Q: What chemical problem does this site on LptE, the LPS assembly lipoprotein from Rhodococcus, pose for a minibinder?

A: It mixes exposed strand backbone, hydrophobic side chains and charged groups. A binder has to cover the greasy patches without leaving polar atoms buried and unpaired. All structures and binding effects here are predictions and may be mistaken.

Q: These are the two chains.

Target: MNTYAVDIQAAAAVAPFNVAVTAPEGFDQAVRRALRKLEDNGAHRVLAVRPNPSEYDSHAYEVEVQATAEVEFKDDVFTVTVAAPEGFDQAERRAIRRAVQRAAEWNAENAGANLPHRPESKSEYRVVSIGLTV

Starting binder: MVEYIVSKLAGANKKETKEVLKKHRKELLKLSVEEIEKVLKEIGKSFSFLSPIAIKRKVKHLEKVKDDPKLYKELVDYQFSLIIRQLS

Co-folded model of the target and the binder:
Amino acid sequence: MNTYAVDIQAAAAVAPFNVAVTAPEGFDQAVRRALRKLEDNGAHRVLAVRPNPSEYDSHAYEVEVQATAEVEFKDDVFTVTVAAPEGFDQAERRAIRRAVQRAAEWNAENAGANLPHRPESKSEYRVVSIGLTV
Amino acid sequence: MVEYIVSKLAGANKKETKEVLKKHRKELLKLSVEEIEKVLKEIGKSFSFLSPIAIKRKVKHLEKVKDDPKLYKELVDYQFSLIIRQLS
Repeated sequence: MNTYAVDIQAAAAVAPFNVAVTAPEGFDQAVRRALRKLEDNGAHRVLAVRPNPSEYDSHAYEVEVQATAEVEFKDDVFTVTVAAPEGFDQAERRAIRRAVQRAAEWNAENAGANLPHRPESKSEYRVVSIGLTV
Repeated sequence: MVEYIVSKLAGANKKETKEVLKKHRKELLKLSVEEIEKVLKEIGKSFSFLSPIAIKRKVKHLEKVKDDPKLYKELVDYQFSLIIRQLS
């Protein structure tokens, strides 16, 4: 049975940014107004909503968002070894599946530990090289 | 022959790079590991996904099998198919 070394990169987090809005009705309105200001169609996720009142705007909020539409990959490469009797294409698919599975298991084991969340979708991993383990 | 392929890749965009790699597929399969590395480095000048570490990994894997002509050709073909998909 052929065993492959599949070299993989995980997606890097896109830097979050703040959107300033006025929301007299509170947190939910702040989120809605921030996403409307961005013309969001599901392309952002909300990380935090913070009141930011001032002398000139007692209902000001900072809504921290992160774009989800573009994926950048980390420079770090890690290797997944898989058995793939059908060759390189099968090895690639199995290695990506395993990388996603391991990330999900790690996230579950470390829930609440204040550690960075690892990506859990296949599109957040890419194969950069493949070889035989010999 | 590798110099011709490298010259066609210099400054090429995504579409041009894919076309060069597809057009010269059979020629790429005949290249040595050193010649393959030259081609990879030229592509990497324009596309960040083909980083120095990615090139190093591809070269290392080819070196391991360079004495098995059938396996070498299969791996070269697959390494370039990955690049073509990443340019798409």

The binder meets the target with its fourth and fifth helices. In the fifth, Tyr78 lies against target Phe88, Asp89 and Ile130, and hydrogen-bonds to Asp89, Glu92 and the Phe88 backbone. What does Y78R do?

A: Predicted binding is stronger. Arginine keeps contact with Phe88 and Ile130 and forms salt bridges with Asp89 and Glu92. A positive charge probably suits this acidic patch better than a neutral hydroxyl. Arg78 is carried forward.

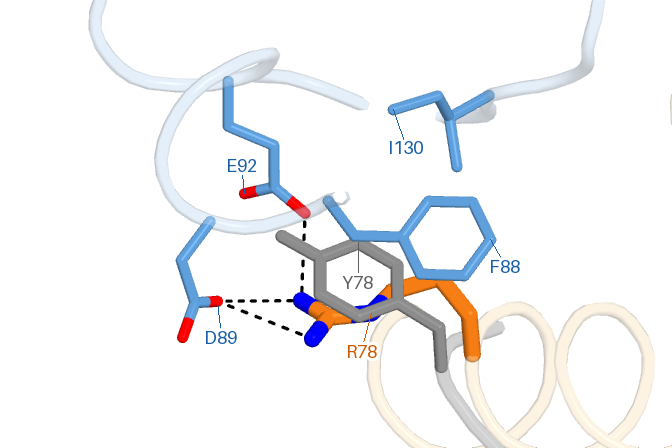
Close-up of Y78R with target Phe88, Asp89, Glu92 and Ile130, showing the old side chain in gray, the new in orange and the target's residues in blue. Throughout, dashed lines are the polar contacts of just the one model drawn; only those that persist from model to model count as bonds in the text.

Q: His61, in the binder's fourth helix, hydrogen-bonds to target Asp7 and rests on Ile130 and Gly131. What about H61N?

A: Binding is predicted to be weaker than in the best design so far. Asparagine hydrogen-bonds to target Ser129 and the Ile130 backbone, but loses Asp7, while binder Gln79 loses its bond to Ser129. The smaller amide may fill this spot less well than the ring. His61 stays.

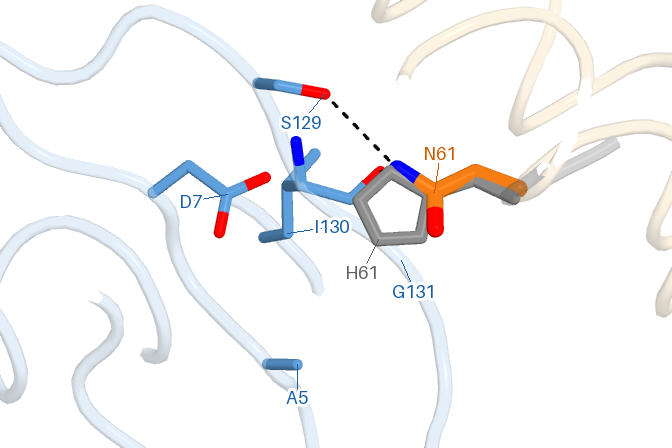
Close-up of H61N with target Asp7, Ser129, Ile130 and Gly131.

Q: Gln86, in the binder's fifth helix, now leans on target Val128. How does Q86E fare?

A: The substitution is computed to be favorable and is kept. Glutamate gives up Val128 for a salt bridge with target Arg126, the likely source of the gain. Binder Arg57 also recovers an earlier salt bridge with target Asp7.

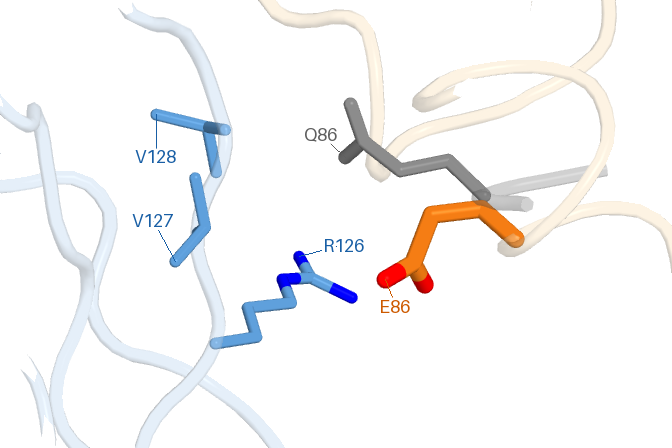
Close-up of Q86E with target Arg126, Val127 and Val128.

Q: One turn back, binder Leu82 sits on target Val127 and Ser129. And L82Y?

A: This mutant has weaker predicted binding, so leucine remains. Tyrosine spreads along target Val127 to Ile130 and hydrogen-bonds to Glu92, but in the fourth helix Ile53 and Ala54 lose their contacts and Arg57 its salt bridge. The larger ring may nudge the binder out of position.

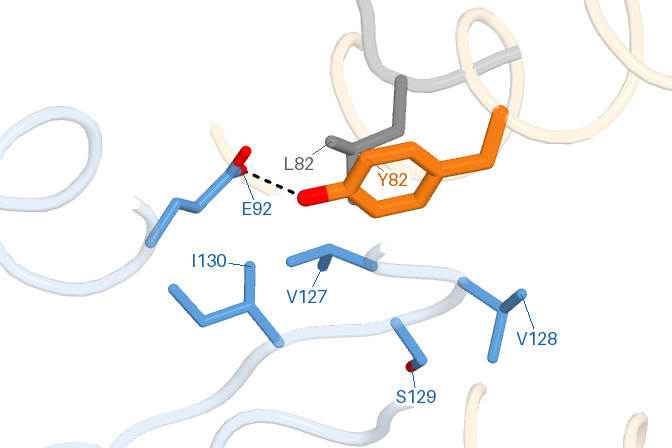
Close-up of L82Y with target Glu92 and Val127 to Ile130.

Q: What happens with E74Q+Q79L+L82H, all in the fifth helix? Glu74 grazes target Phe88, Gln79 hydrogen-bonds to Ser129 and the Ile130 backbone, and Leu82 covers Val127 and Ser129.

A: Predicted binding is far weaker, and the set is dropped. The binder has no reliable placement, so new contacts cannot be read. Leucine cannot make glutamine's hydrogen bonds, and histidine brings polarity to a hydrophobic contact, but neither can be blamed individually.

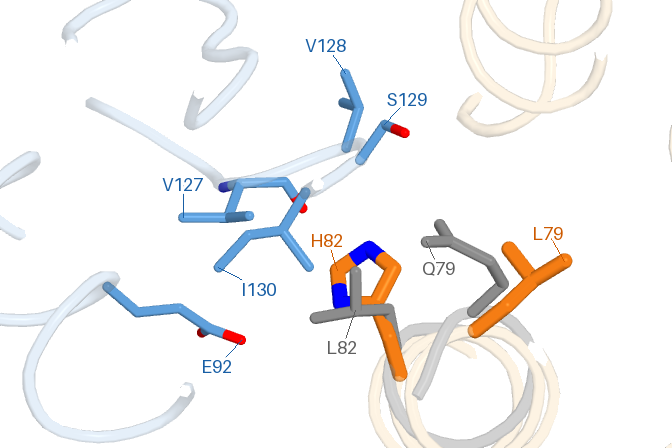
Close-up of L82H and Q79L laid onto the earlier design's pose, with target Glu92 and Val127 to Ile130.

Q: Binder Lys64 only brushes target Leu132, Leu75 contacts Phe88 and Gly131, and Arg78 pairs with Asp89 and Glu92. What comes of K64L+L75F+R78Y?

A: The combination is computed to be unfavorable and is set aside. Leu64 remains peripheral, and Phe75 reaches target Tyr4, Phe88 and Ile130 to Leu132. Tyr78 hydrogen-bonds to Glu92 but offers no salt bridges, which may outweigh the added packing, though the effects are not separated.

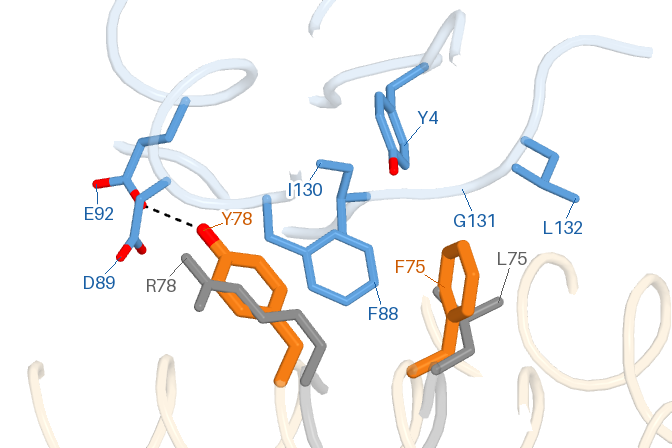
Close-up of L75F and R78Y with target Tyr4, Phe88, Asp89, Glu92 and Leu132.

Q: Ala54, in the binder's fourth helix, touches target Val128. What is the effect of A54M?

A: Much weaker binding is predicted, and methionine is not kept. It reaches target Val77 as well as Val128, while binder Ile53 loses Val77. The long chain may displace its neighbor, although the contacts hardly explain so large a drop.

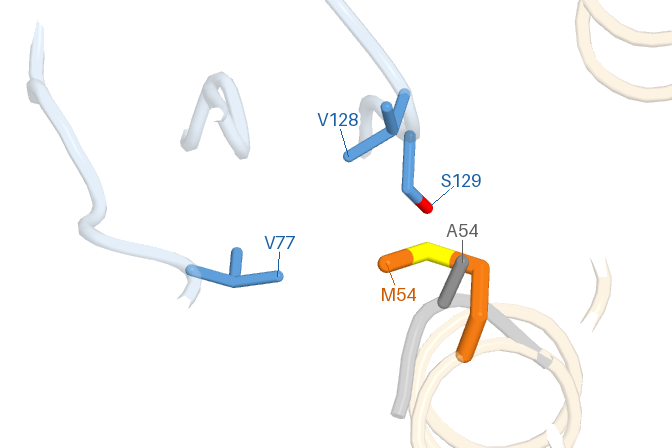
Close-up of A54M with target Val77, Val128 and Ser129.

Q: And A54I, replacing that same alanine against target Val128?

A: Here predicted binding is stronger, and Ile54 joins the best design so far. It packs on Val128 with the other contacts undisturbed. A compact, branched side chain plausibly buries more of the valine without methionine's reach.

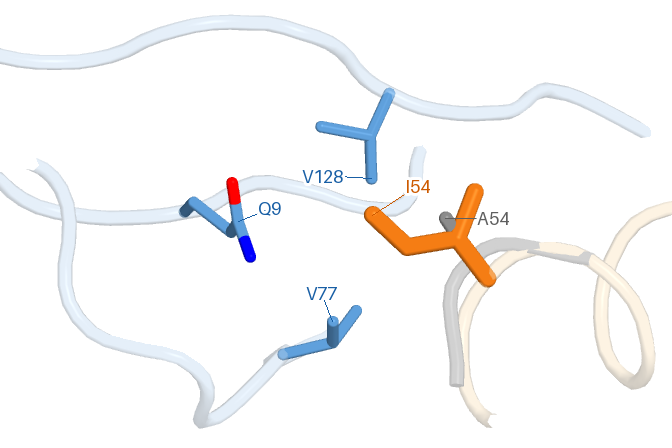
Close-up of A54I with target Gln9, Val77 and Val128.

Q: Binder His61 still engages target Asp7, Ile130 and Gly131. How does H61N do in this background?

A: It is computed to be strongly unfavorable, so histidine is retained. This time asparagine keeps all those partners and adds hydrogen bonds to Ser129 and the Ile130 backbone. The contacts do not explain the loss, but both asparagine mutants suggest that the ring itself matters.

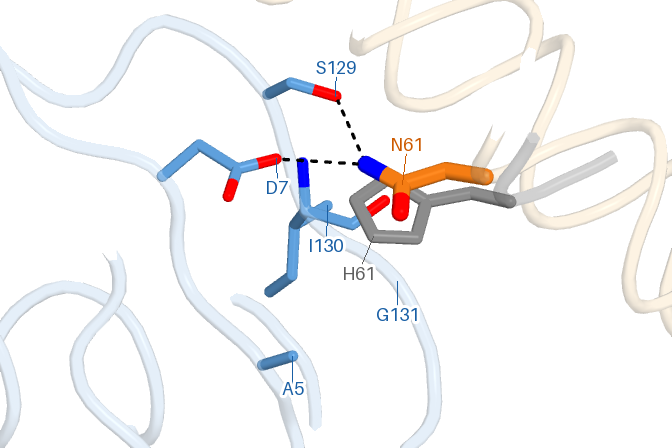
Close-up of H61N with target Asp7, Ser129, Ile130 and Gly131.

Q: Lys26, in the binder's second helix, has no lasting contact with the target. What does K26E do?

A: Predicted binding is essentially unchanged, and lysine stays. Glutamate finds no partner either, so the reversed charge is probably too distant to matter.

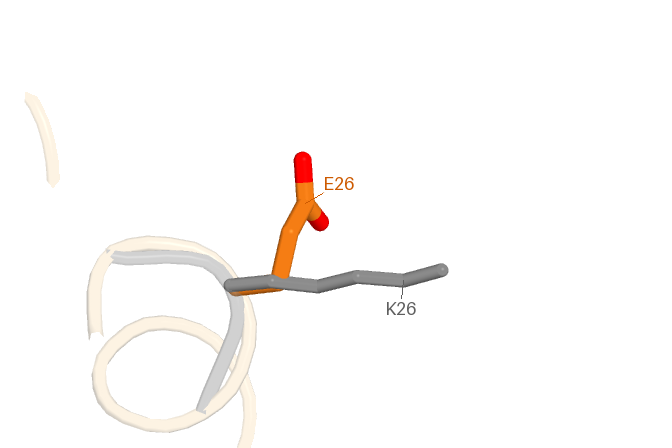
Close-up of K26E, with no target residue near enough to draw.

Q: In the fourth helix, binder Lys58 hydrogen-bonds to the backbone of target Val128. What about K58A?

A: Predicted binding comes out weaker, and Lys58 is kept. Alanine merely grazes target Ser129, and binder Gln79 shifts its backbone hydrogen bond from Ile130 to Val128. Removing the lysine seems to leave the strand less fully paired.

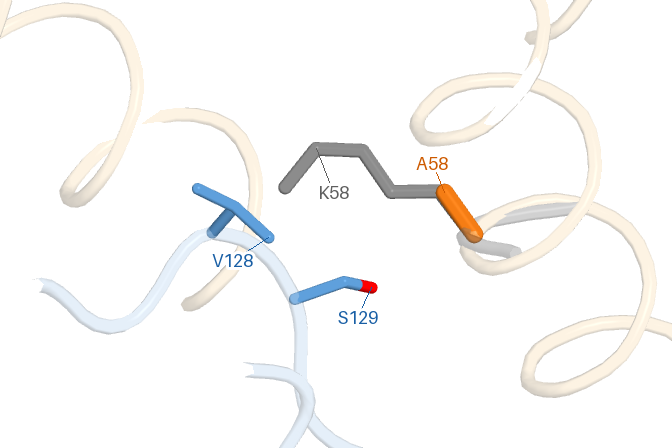
Close-up of K58A with target Val128 and Ser129.

Q: His24, in the binder's second helix, also makes no steady contact. How does H24N fare?

A: The substitution is computed to be about neutral and is not adopted. Asparagine likewise stays clear of the target, which probably explains the indifference.

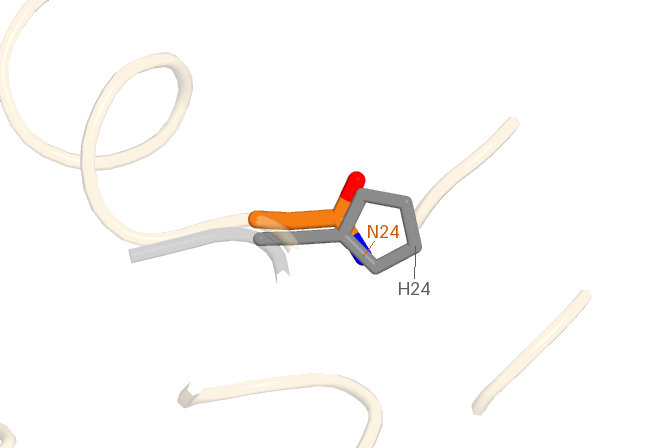
Close-up of H24N, with no target residue near enough to draw.

Q: Binder Arg78 rests on target Phe88 and forms salt bridges with Asp89 and Glu92. What does R78Y do alone?

A: It gives weaker predicted binding, so arginine stays. Tyrosine packs on Phe88 and Ile130 and hydrogen-bonds to both acids. Since it reaches the same acids, the missing charge is the likely difference.

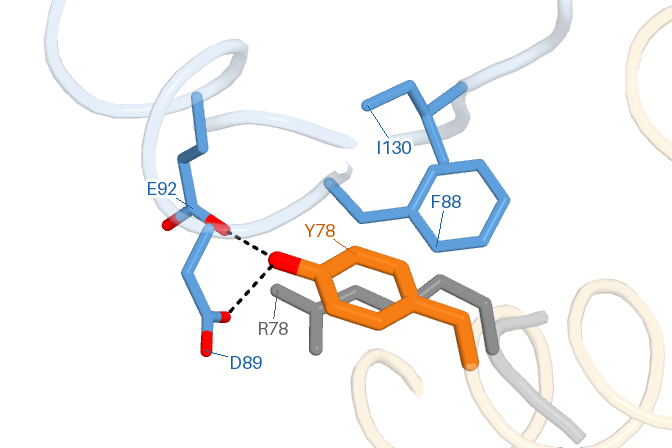
Close-up of R78Y with target Phe88, Asp89, Glu92 and Ile130.

Q: In the binder's fifth helix, Glu74 skims target Phe88, Leu75 contacts Phe88 and Gly131, and Glu86 pairs with Arg126. What happens with E74D+L75V+E86M?

A: Together they are computed to be favorable, and all are carried forward. Asp74 and Val75 make only glancing contact, Met86 lies across target Arg126 and Val128, and binder Arg78 regains Ile130. Nonpolar packing may make up for the lost salt bridge, but no substitution can be credited separately.

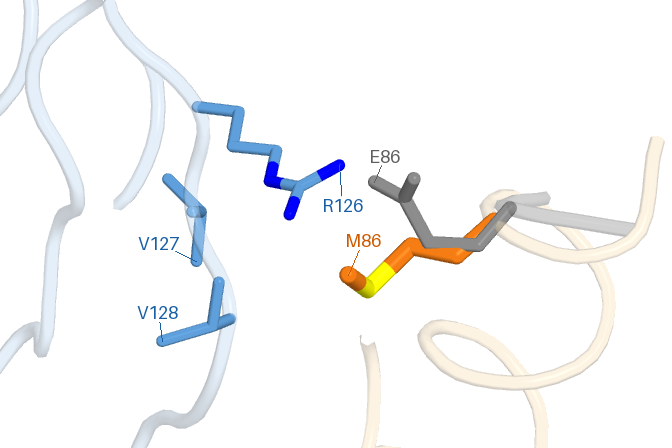
Close-up of E86M with target Arg126, Val127 and Val128.

Q: Binder Arg57 forms a salt bridge with target Asp7, Lys58 bonds to the Val128 backbone, and Gln79 to Ser129 and the Ile130 backbone. What of R57H+K58V+Q79M?

A: Binding is predicted to be far weaker, with no dependable docked arrangement, and the mutant is discarded. Valine and methionine cannot replace those hydrogen bonds, and histidine is shorter than arginine and mostly uncharged. Their combined effect probably unanchors the binder.

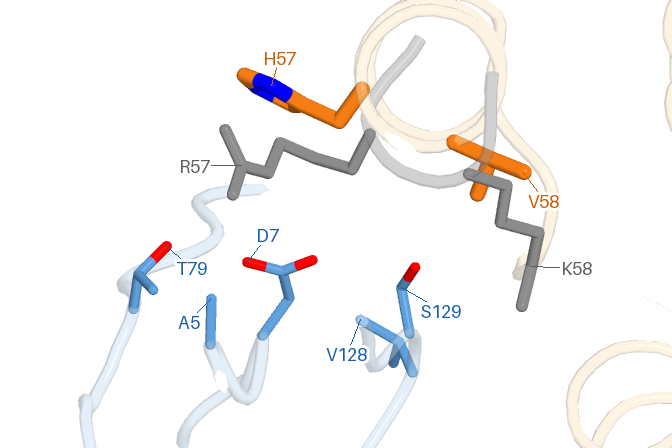
Close-up of R57H and K58V laid onto the earlier design's pose, with target Asp7, Thr79, Val128 and Ser129.

Q: Binder Ile53 packs against target Val77, Leu71 against Leu132, and Leu82 against Val127 and Ser129. How does I53V+L71P+L82D fare?

A: This set is computed to be highly unfavorable and is dropped. The new residues scarcely reach the target, and binder Gln79 loses its hydrogen bonds. Shorter side chains, a proline in a helix and an acid near a hydrophobic patch could each contribute.

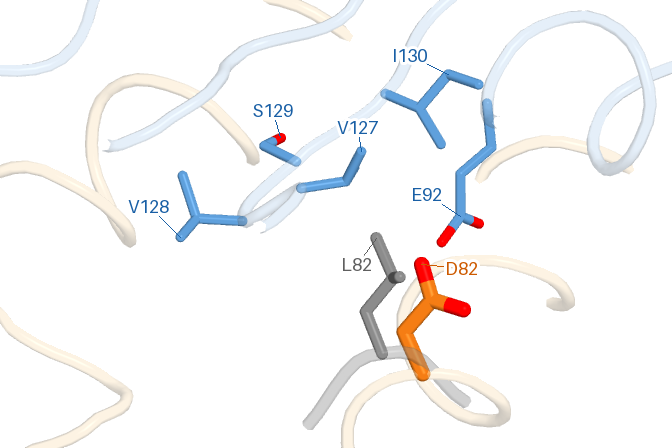
Close-up of L82D with target Glu92 and Val127 to Ile130.

Q: And L82K alone, replacing the binder leucine on target Val127 and Ser129?

A: Predicted binding is much weaker, and no trustworthy pose emerges, so leucine stays. Burying a charge here is probably costly. Every replacement tried at this position, alone or in company, is larger, more polar or both.

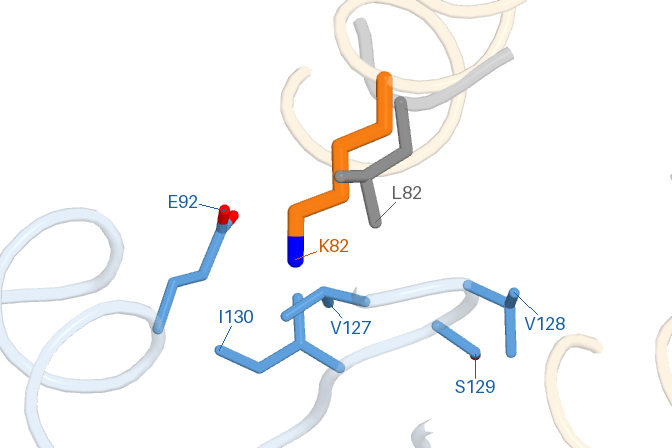
Close-up of L82K laid onto the earlier design's pose, with target Glu92 and Val127 to Ile130.

Q: Which design is best overall?

A: The one with A54I+E74D+L75V+Y78R+Q86M relative to the start. Its predicted binding is far stronger, and its interface is modelled with confidence.

Final binder: MVEYIVSKLAGANKKETKEVLKKHRKELLKLSVEEIEKVLKEIGKSFSFLSPIIIKRKVKHLEKVKDDPKLYKDVVDRQFSLIIRMLS

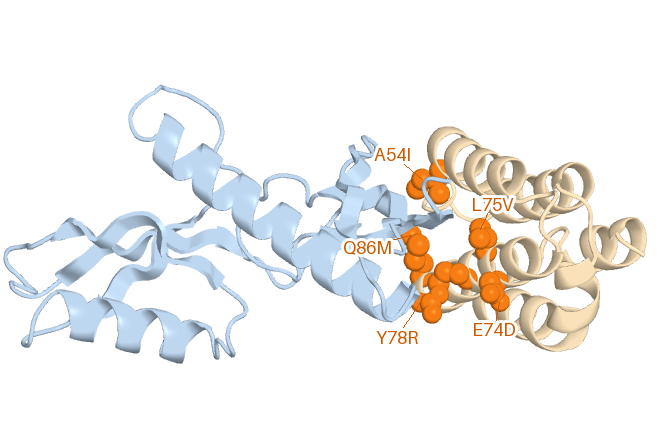
The whole final complex, with the target pale blue, the binder pale orange and side chains that differ from the start as orange spheres.

Q: What does this target want from a binder?

A: The predictions favor arginine at binder position 78 against target Asp89 and Glu92, with Arg85 also pairing with Glu92. Along the target's strands, they favor histidine at binder position 61 and lysine at 58. Binder Arg57 and Gln79 complete that polar network, though they are only changed in combinations.

For packing, the predictions favor leucine at binder position 82 over target Val127 and isoleucine at 54 against Val77 and Val128, supported by binder Ile53 and Leu71. Beside target Arg126, binder position 86 accepts glutamate or, with accompanying substitutions, methionine.

They disfavor charge or an aromatic ring at binder position 82, methionine at 54, asparagine at 61, and stripping away hydrogen bonds to the strand backbone. Extra contacts alone do not ensure stronger predicted binding.